The target was a lipocalin-like domain-containing protein from Cytophagales, possibly a single domain of it. Its site combined helices, strands and loops, with hydrophobic side chains lying among polar and charged ones.

Target sequence: MRTISLLITLIILLNRPSVEGKWKMVRDESFENILTSPNFQMQDEQQQKALFETFNKILNGFYYDFRKDTVYFTDFKNHEIVELKGIYWIDADTLIIGQTNKIYLQKYIISKLDANELHLKLIHPKDGTVFNSRMMFKKE

The starting design was a three-helix minibinder: YEEAKETLRKAEEGEMTNVGALHVLMGFYEETMARLREARARGEEGKEEAKANQEEANFIFSKILKVVALILN

All structures and binding outcomes here were inferred by computation, not observed. Each variant carried mutations in the binder and was compared with the parent, the best design up to that point.

Phenylalanine 61 to leucine came out behind in the prediction. From the third helix, the ring had packed against the target's Ile34, Asn39, Phe40, Gln43 and Leu51. Leucine reached only Asn39 and Gln43, and the binder's Tyr29 lost a hydrogen bond to Asn39. The smaller side chain probably left a hydrophobic patch underfilled.

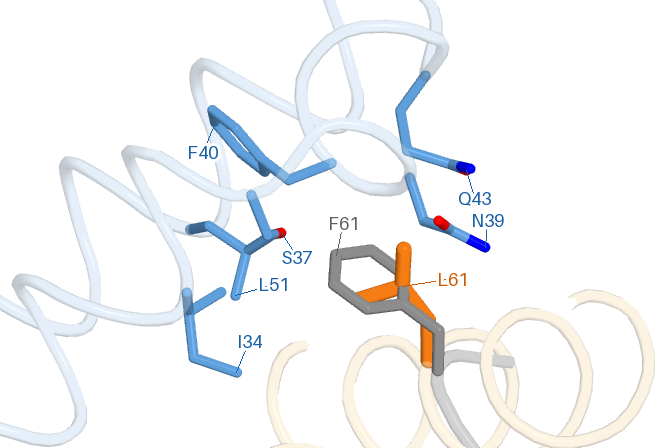
Phenylalanine 61 to leucine near the target's Ile34, Phe40 and Leu51, with the old side chain gray, the new one orange and target residues blue. Throughout, dashed lines are the polar contacts of just the one model drawn; some don't hold up in repeat predictions, and the text doesn't count them.

Lysine 10 to methionine with phenylalanine 28 to methionine was predicted to improve binding and became the parent. In the first helix, Met10 packed against the target's Tyr104, which lysine had only grazed. In the second, Met28 gave up most of the ring's contact with the target's His124 and Phe131. An uncharged, flexible chain may have suited Tyr104, but either mutation could have supplied the gain.

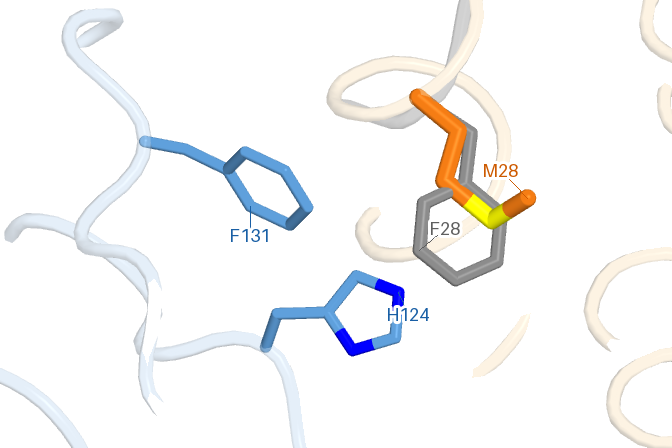
Phenylalanine 28 to methionine beside the target's His124 and Phe131.

Valine 19 to tryptophan with valine 24 to aspartate was predicted to be severely damaging. Both lay in the second helix. Trp19 reached the target's Met25, Phe31 and Met135 but no longer packed on Asp75 and Phe76. Asp24 traded packing on the target's Leu122 for a hydrogen bond to Tyr104, while the binder's His23 lost hold of the target's Asp28 and Phe31. Crowding, a charge on a hydrophobic surface, or both could have been responsible.

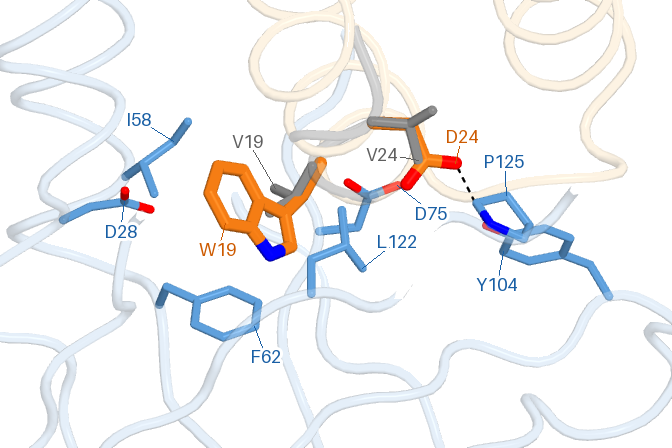
Valine 19 to tryptophan and valine 24 to aspartate, with the target's Ile58, Phe62, Tyr104 and Leu122.

Asparagine 58 to leucine left predicted binding about level, and the parent stayed. This third-helix residue lost its hydrogen bond to the target's Asn39, and the binder's Tyr29 lost one to that residue's backbone. These bonds appeared dispensable, or were offset by new packing of the binder's Val68 on the target's Leu51.

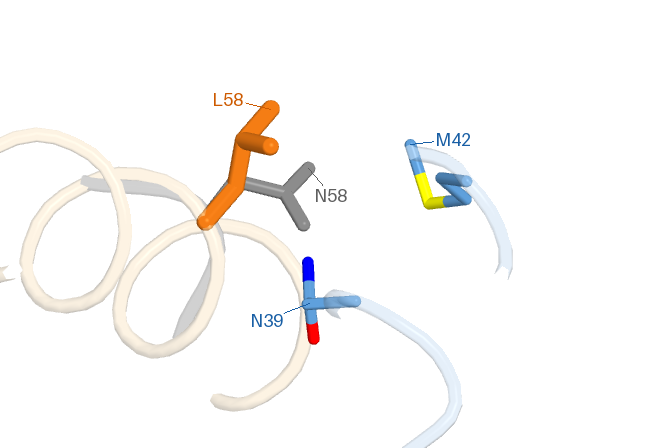
Asparagine 58 to leucine near the target's Asn39 and Met42.

Glycine 27 to isoleucine with phenylalanine 61 to histidine came out far behind in the prediction. Ile27, in the second helix, added packing on the target's Leu122, His124 and Phe131, but the binder's Val24 lost Leu122. His61, like leucine before it, missed the target's Ile34, Phe40 and Leu51. That again suggested a need for a large hydrophobic ring, although bulk at position 27 might also have hurt.

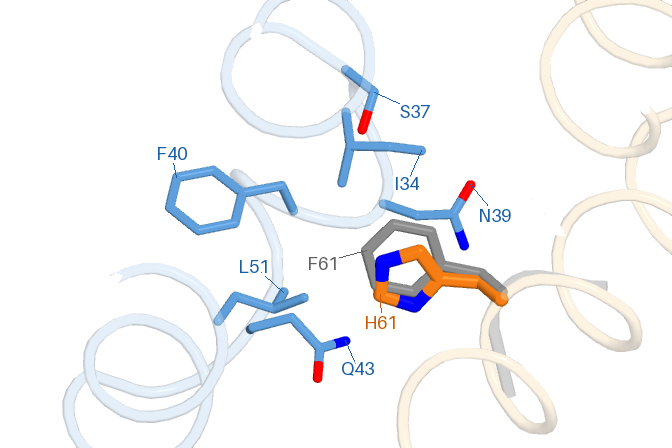
Phenylalanine 61 to histidine near the target's Ile34, Phe40 and Leu51.

Methionine 26 to arginine with leucine 72 to glycine was predicted to impair binding sharply. In the second helix, arginine hydrogen-bonded to the target's Ser30 and Ser133 but abandoned methionine's packing on Phe31 and Phe55. Near the end of the third helix, Gly72 lost packing on the target's Ala50 and Glu53 and made a backbone hydrogen bond to Lys57. The new polar bonds apparently could not replace the lost packing.

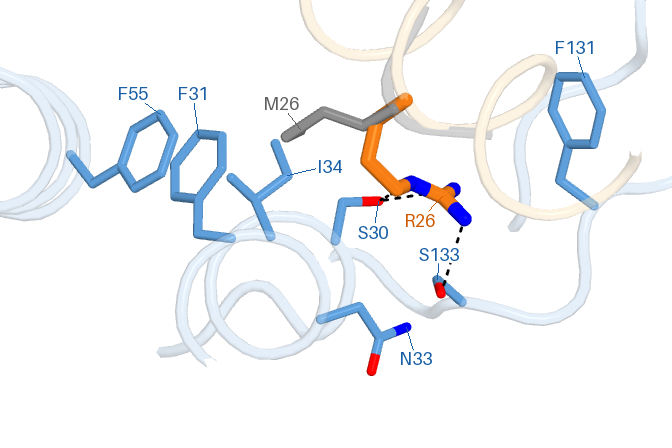
Methionine 26 to arginine among the target's Ser30, Phe31, Phe55 and Ser133.

For leucine 22 to lysine with leucine 72 to alanine, the prediction was heavy damage. In the second helix, Lys22 formed a salt bridge with the target's Asp28, while the binder's His23 lost its hydrogen bond there. Lysine also lay against the target's Phe31 and Ile58, plausibly a costly setting for a charge. Ala72 no longer packed on the target's Ala50 and Glu53. Shortening Leu72 had now accompanied two large setbacks, neither of which isolated it.

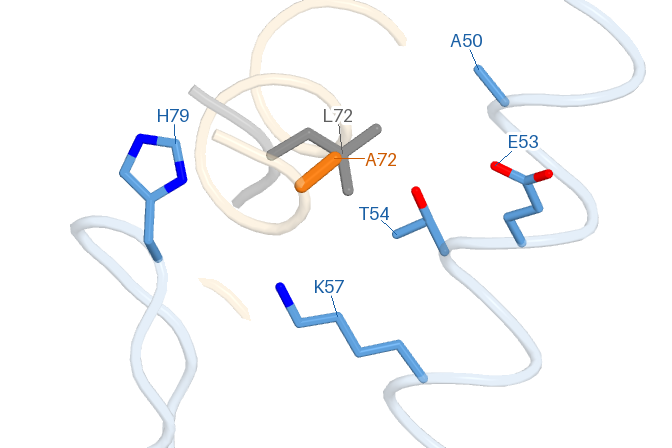
Leucine 72 to alanine near the target's Ala50, Glu53, Thr54 and Lys57.

Asparagine 73 to threonine was predicted to be tolerated, without benefit. Either version of the binder's last residue only brushed the target's Asn78 and His79, so little was at stake.

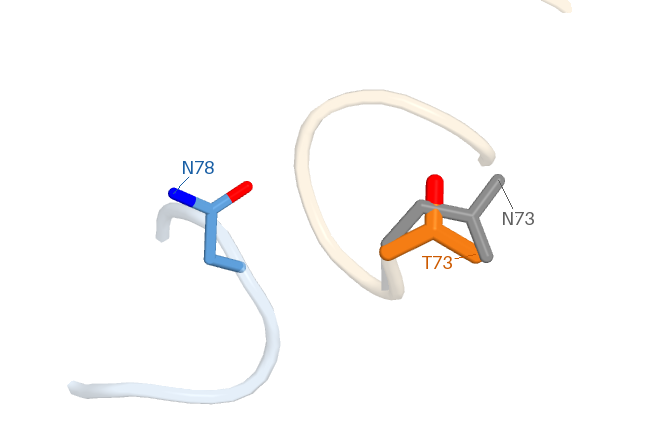
Asparagine 73 to threonine beside the target's Asn78.

Glutamate 30 to methionine with glutamate 31 to alanine made no appreciable difference to predicted binding. In the second helix, Met30 kept packing on the target's Asn33 but lost glutamate's hydrogen bonds to Ser30, Asn33 and Ser133, and Ala31 did not reach Phe131. Such polar contacts may have earned little, since water can satisfy the same groups.

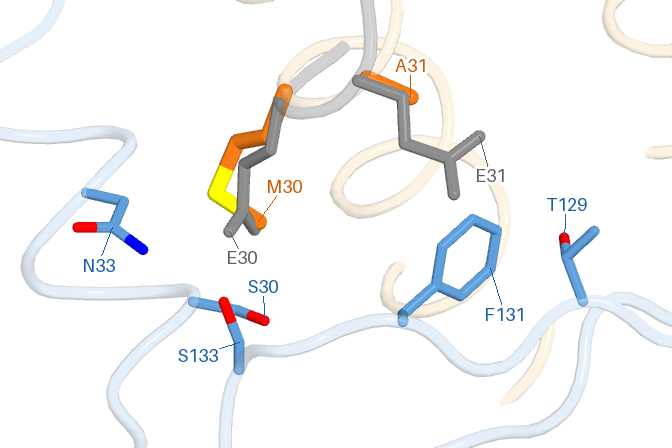
Glutamate 30 to methionine and glutamate 31 to alanine, with the target's Ser30, Asn33, Phe131 and Ser133.

Glutamate 6 to leucine came out level with the parent in the prediction. This first-helix position lost a faint contact with the target's Lys126. The binder's Glu15 gained contacts with the target's Lys102 and Ile103, to no evident advantage.

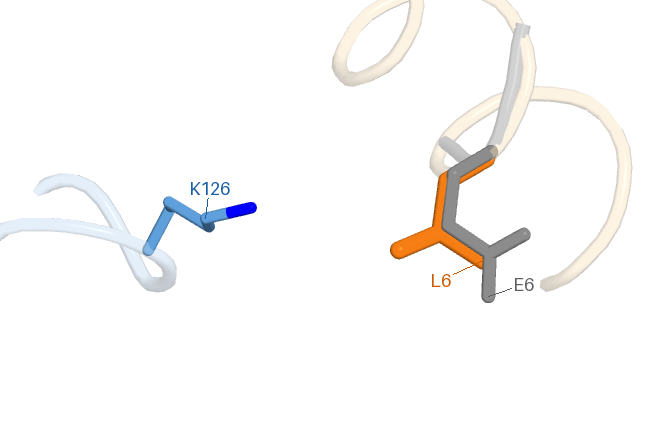
Glutamate 6 to leucine near the target's Lys126.

Tyrosine 1 to methionine was predicted to be advantageous and was carried into the new parent. Neither side chain at the binder's N-terminus made steady contact with the target, so the contacts did not explain the gain.

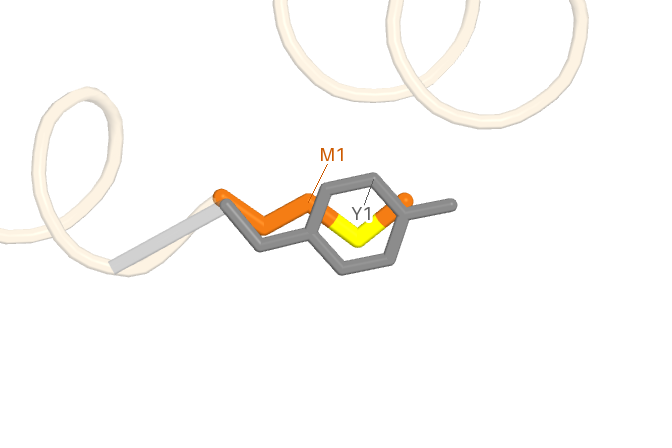
Tyrosine 1 to methionine, with no target residue close enough to be drawn.

With histidine 23 to leucine, predicted binding was essentially unchanged. Leucine kept this second-helix position packed on the target's Met135 but lost Phe31 and the hydrogen bond to Asp28. Losing those same contacts was therefore unlikely, by itself, to explain the earlier Trp19/Asp24 and Lys22/Ala72 results.

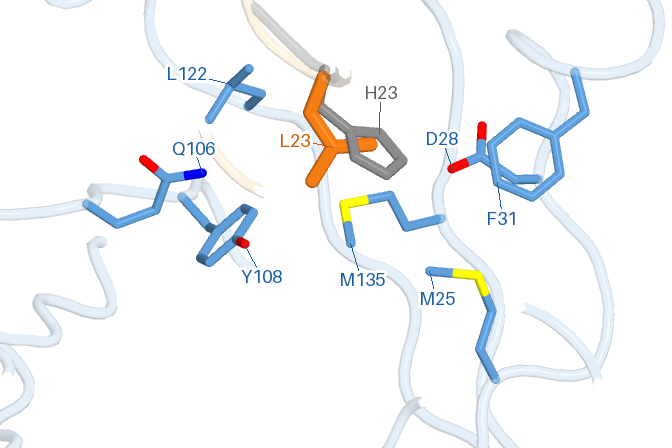
Histidine 23 to leucine among the target's Asp28, Phe31 and Met135.

Leucine 70 to glutamine was neutral in the prediction. This third-helix residue bonded to the target's Asn78 backbone to backbone, an interaction that glutamine preserved.

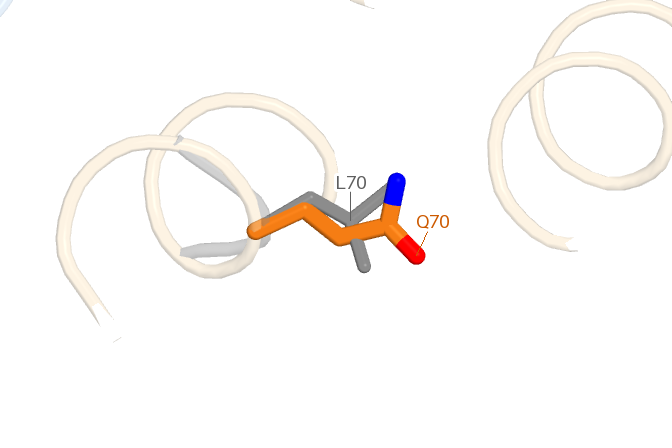
Leucine 70 to glutamine, with no target residue close enough to be drawn.

Methionine 1 to tyrosine with methionine 10 to lysine, both reversions, was predicted to impair binding. Lys10 lost the packing on the target's Tyr104, and position 1 remained out of contact. This fitted a useful role for Met10 without establishing one, because undoing Met1 alone could have accounted for the drop.

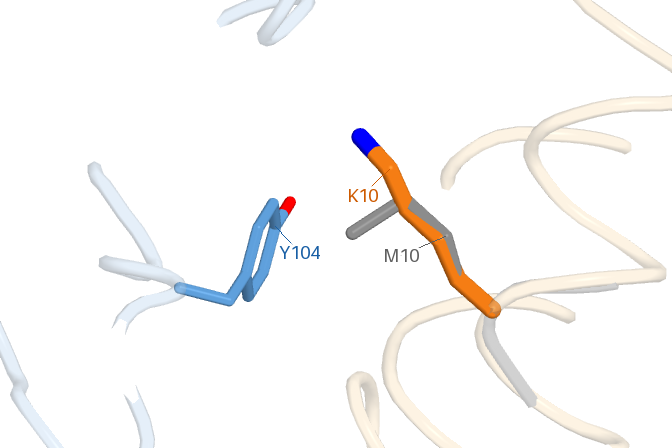
Methionine 10 to lysine beside the target's Tyr104.

Asparagine 73 to serine came out neither ahead nor behind in the prediction. Like threonine, serine only skimmed the target's Asn78 and His79, suggesting that small polar residues were interchangeable at this terminus.

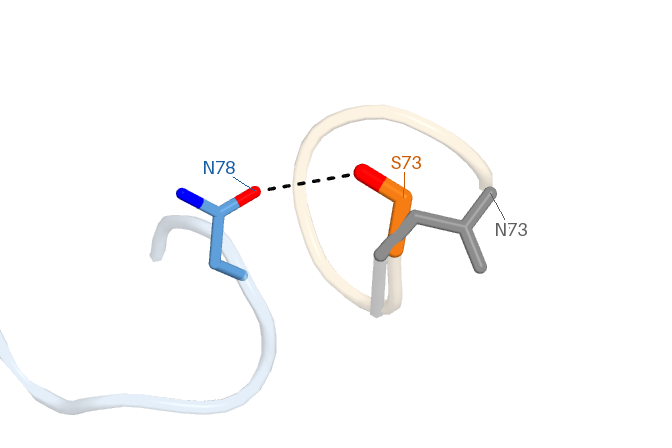
Asparagine 73 to serine beside the target's Asn78.

Leucine 65 to methionine with leucine 70 to phenylalanine was predicted to be tolerated, though no better than the parent. In the third helix, Met65 stayed on the target's Leu51 and also reached Gln47. Phe70 kept the backbone bond to the target's Asn78, again suggesting that its side chain mattered little.

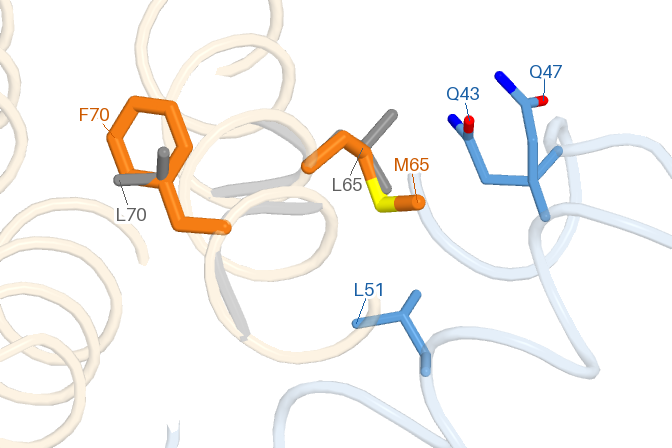
Leucine 65 to methionine and leucine 70 to phenylalanine, with the target's Gln43, Gln47 and Leu51.

Methionine 33 to serine with isoleucine 71 to leucine had little effect on predicted binding. Ser33, in the second helix, lost contact with the target's Pro38. Leu71, in the third, kept packing on the target's Thr54 and Phe76. Positions 70 and 71 lost their backbone bonds to the target's Asn78 and His79, while the binder's Leu72 gained one to His79. The retained packing may have mattered more than the exact bonding pattern.

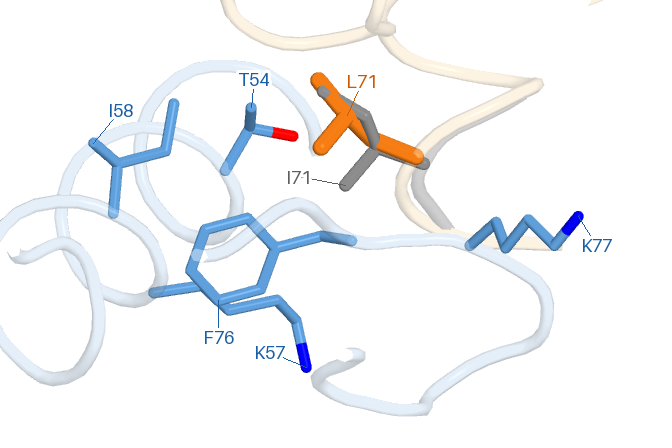
Isoleucine 71 to leucine near the target's Thr54, Ile58 and Phe76.

The best design overall carried tyrosine 1 to methionine, lysine 10 to methionine and phenylalanine 28 to methionine. It came out far ahead of the start in the prediction, with a confidently modelled interface.

Final sequence: MEEAKETLRMAEEGEMTNVGALHVLMGMYEETMARLREARARGEEGKEEAKANQEEANFIFSKILKVVALILN

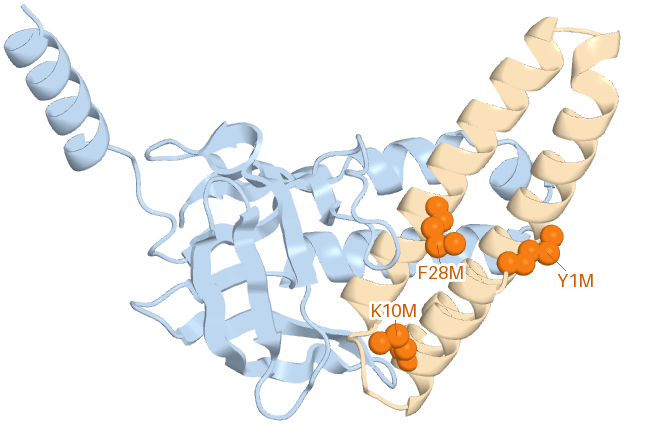
The final complex, with the target pale blue, the binder pale orange and the side chains that differ from the start as orange spheres.

Against this target, the predictions favored hydrophobic side chains of fitting size along the binder's second and third helices. The clearest case was Phe61, whose large ring covered the target's Ile34, Phe40 and Leu51. Paired mutations gave less certain support for compact Val19 on the target's Ile58, Phe62 and Phe76, Val24 on Leu122, flexible Met26 on Phe31 and Phe55, and full-length Leu72 on Ala50 and Glu53. Methionine was favored at binder position 1 for reasons unknown, and jointly at positions 10 and 28, with Met10 resting on the target's Tyr104.

Binder positions 6, 23, 30, 31, 33, 58, 70 and 73 accepted the changes tried, and 65 and 71 accepted similar hydrophobic residues. The predictions argued against smaller or more polar residues at 61 and, more tentatively, against charges at 22, 24 and 26, added bulk at 19 and 27, and shortening at 72. New hydrogen bonds or a salt bridge did not rescue the variants that gave up hydrophobic packing at these positions.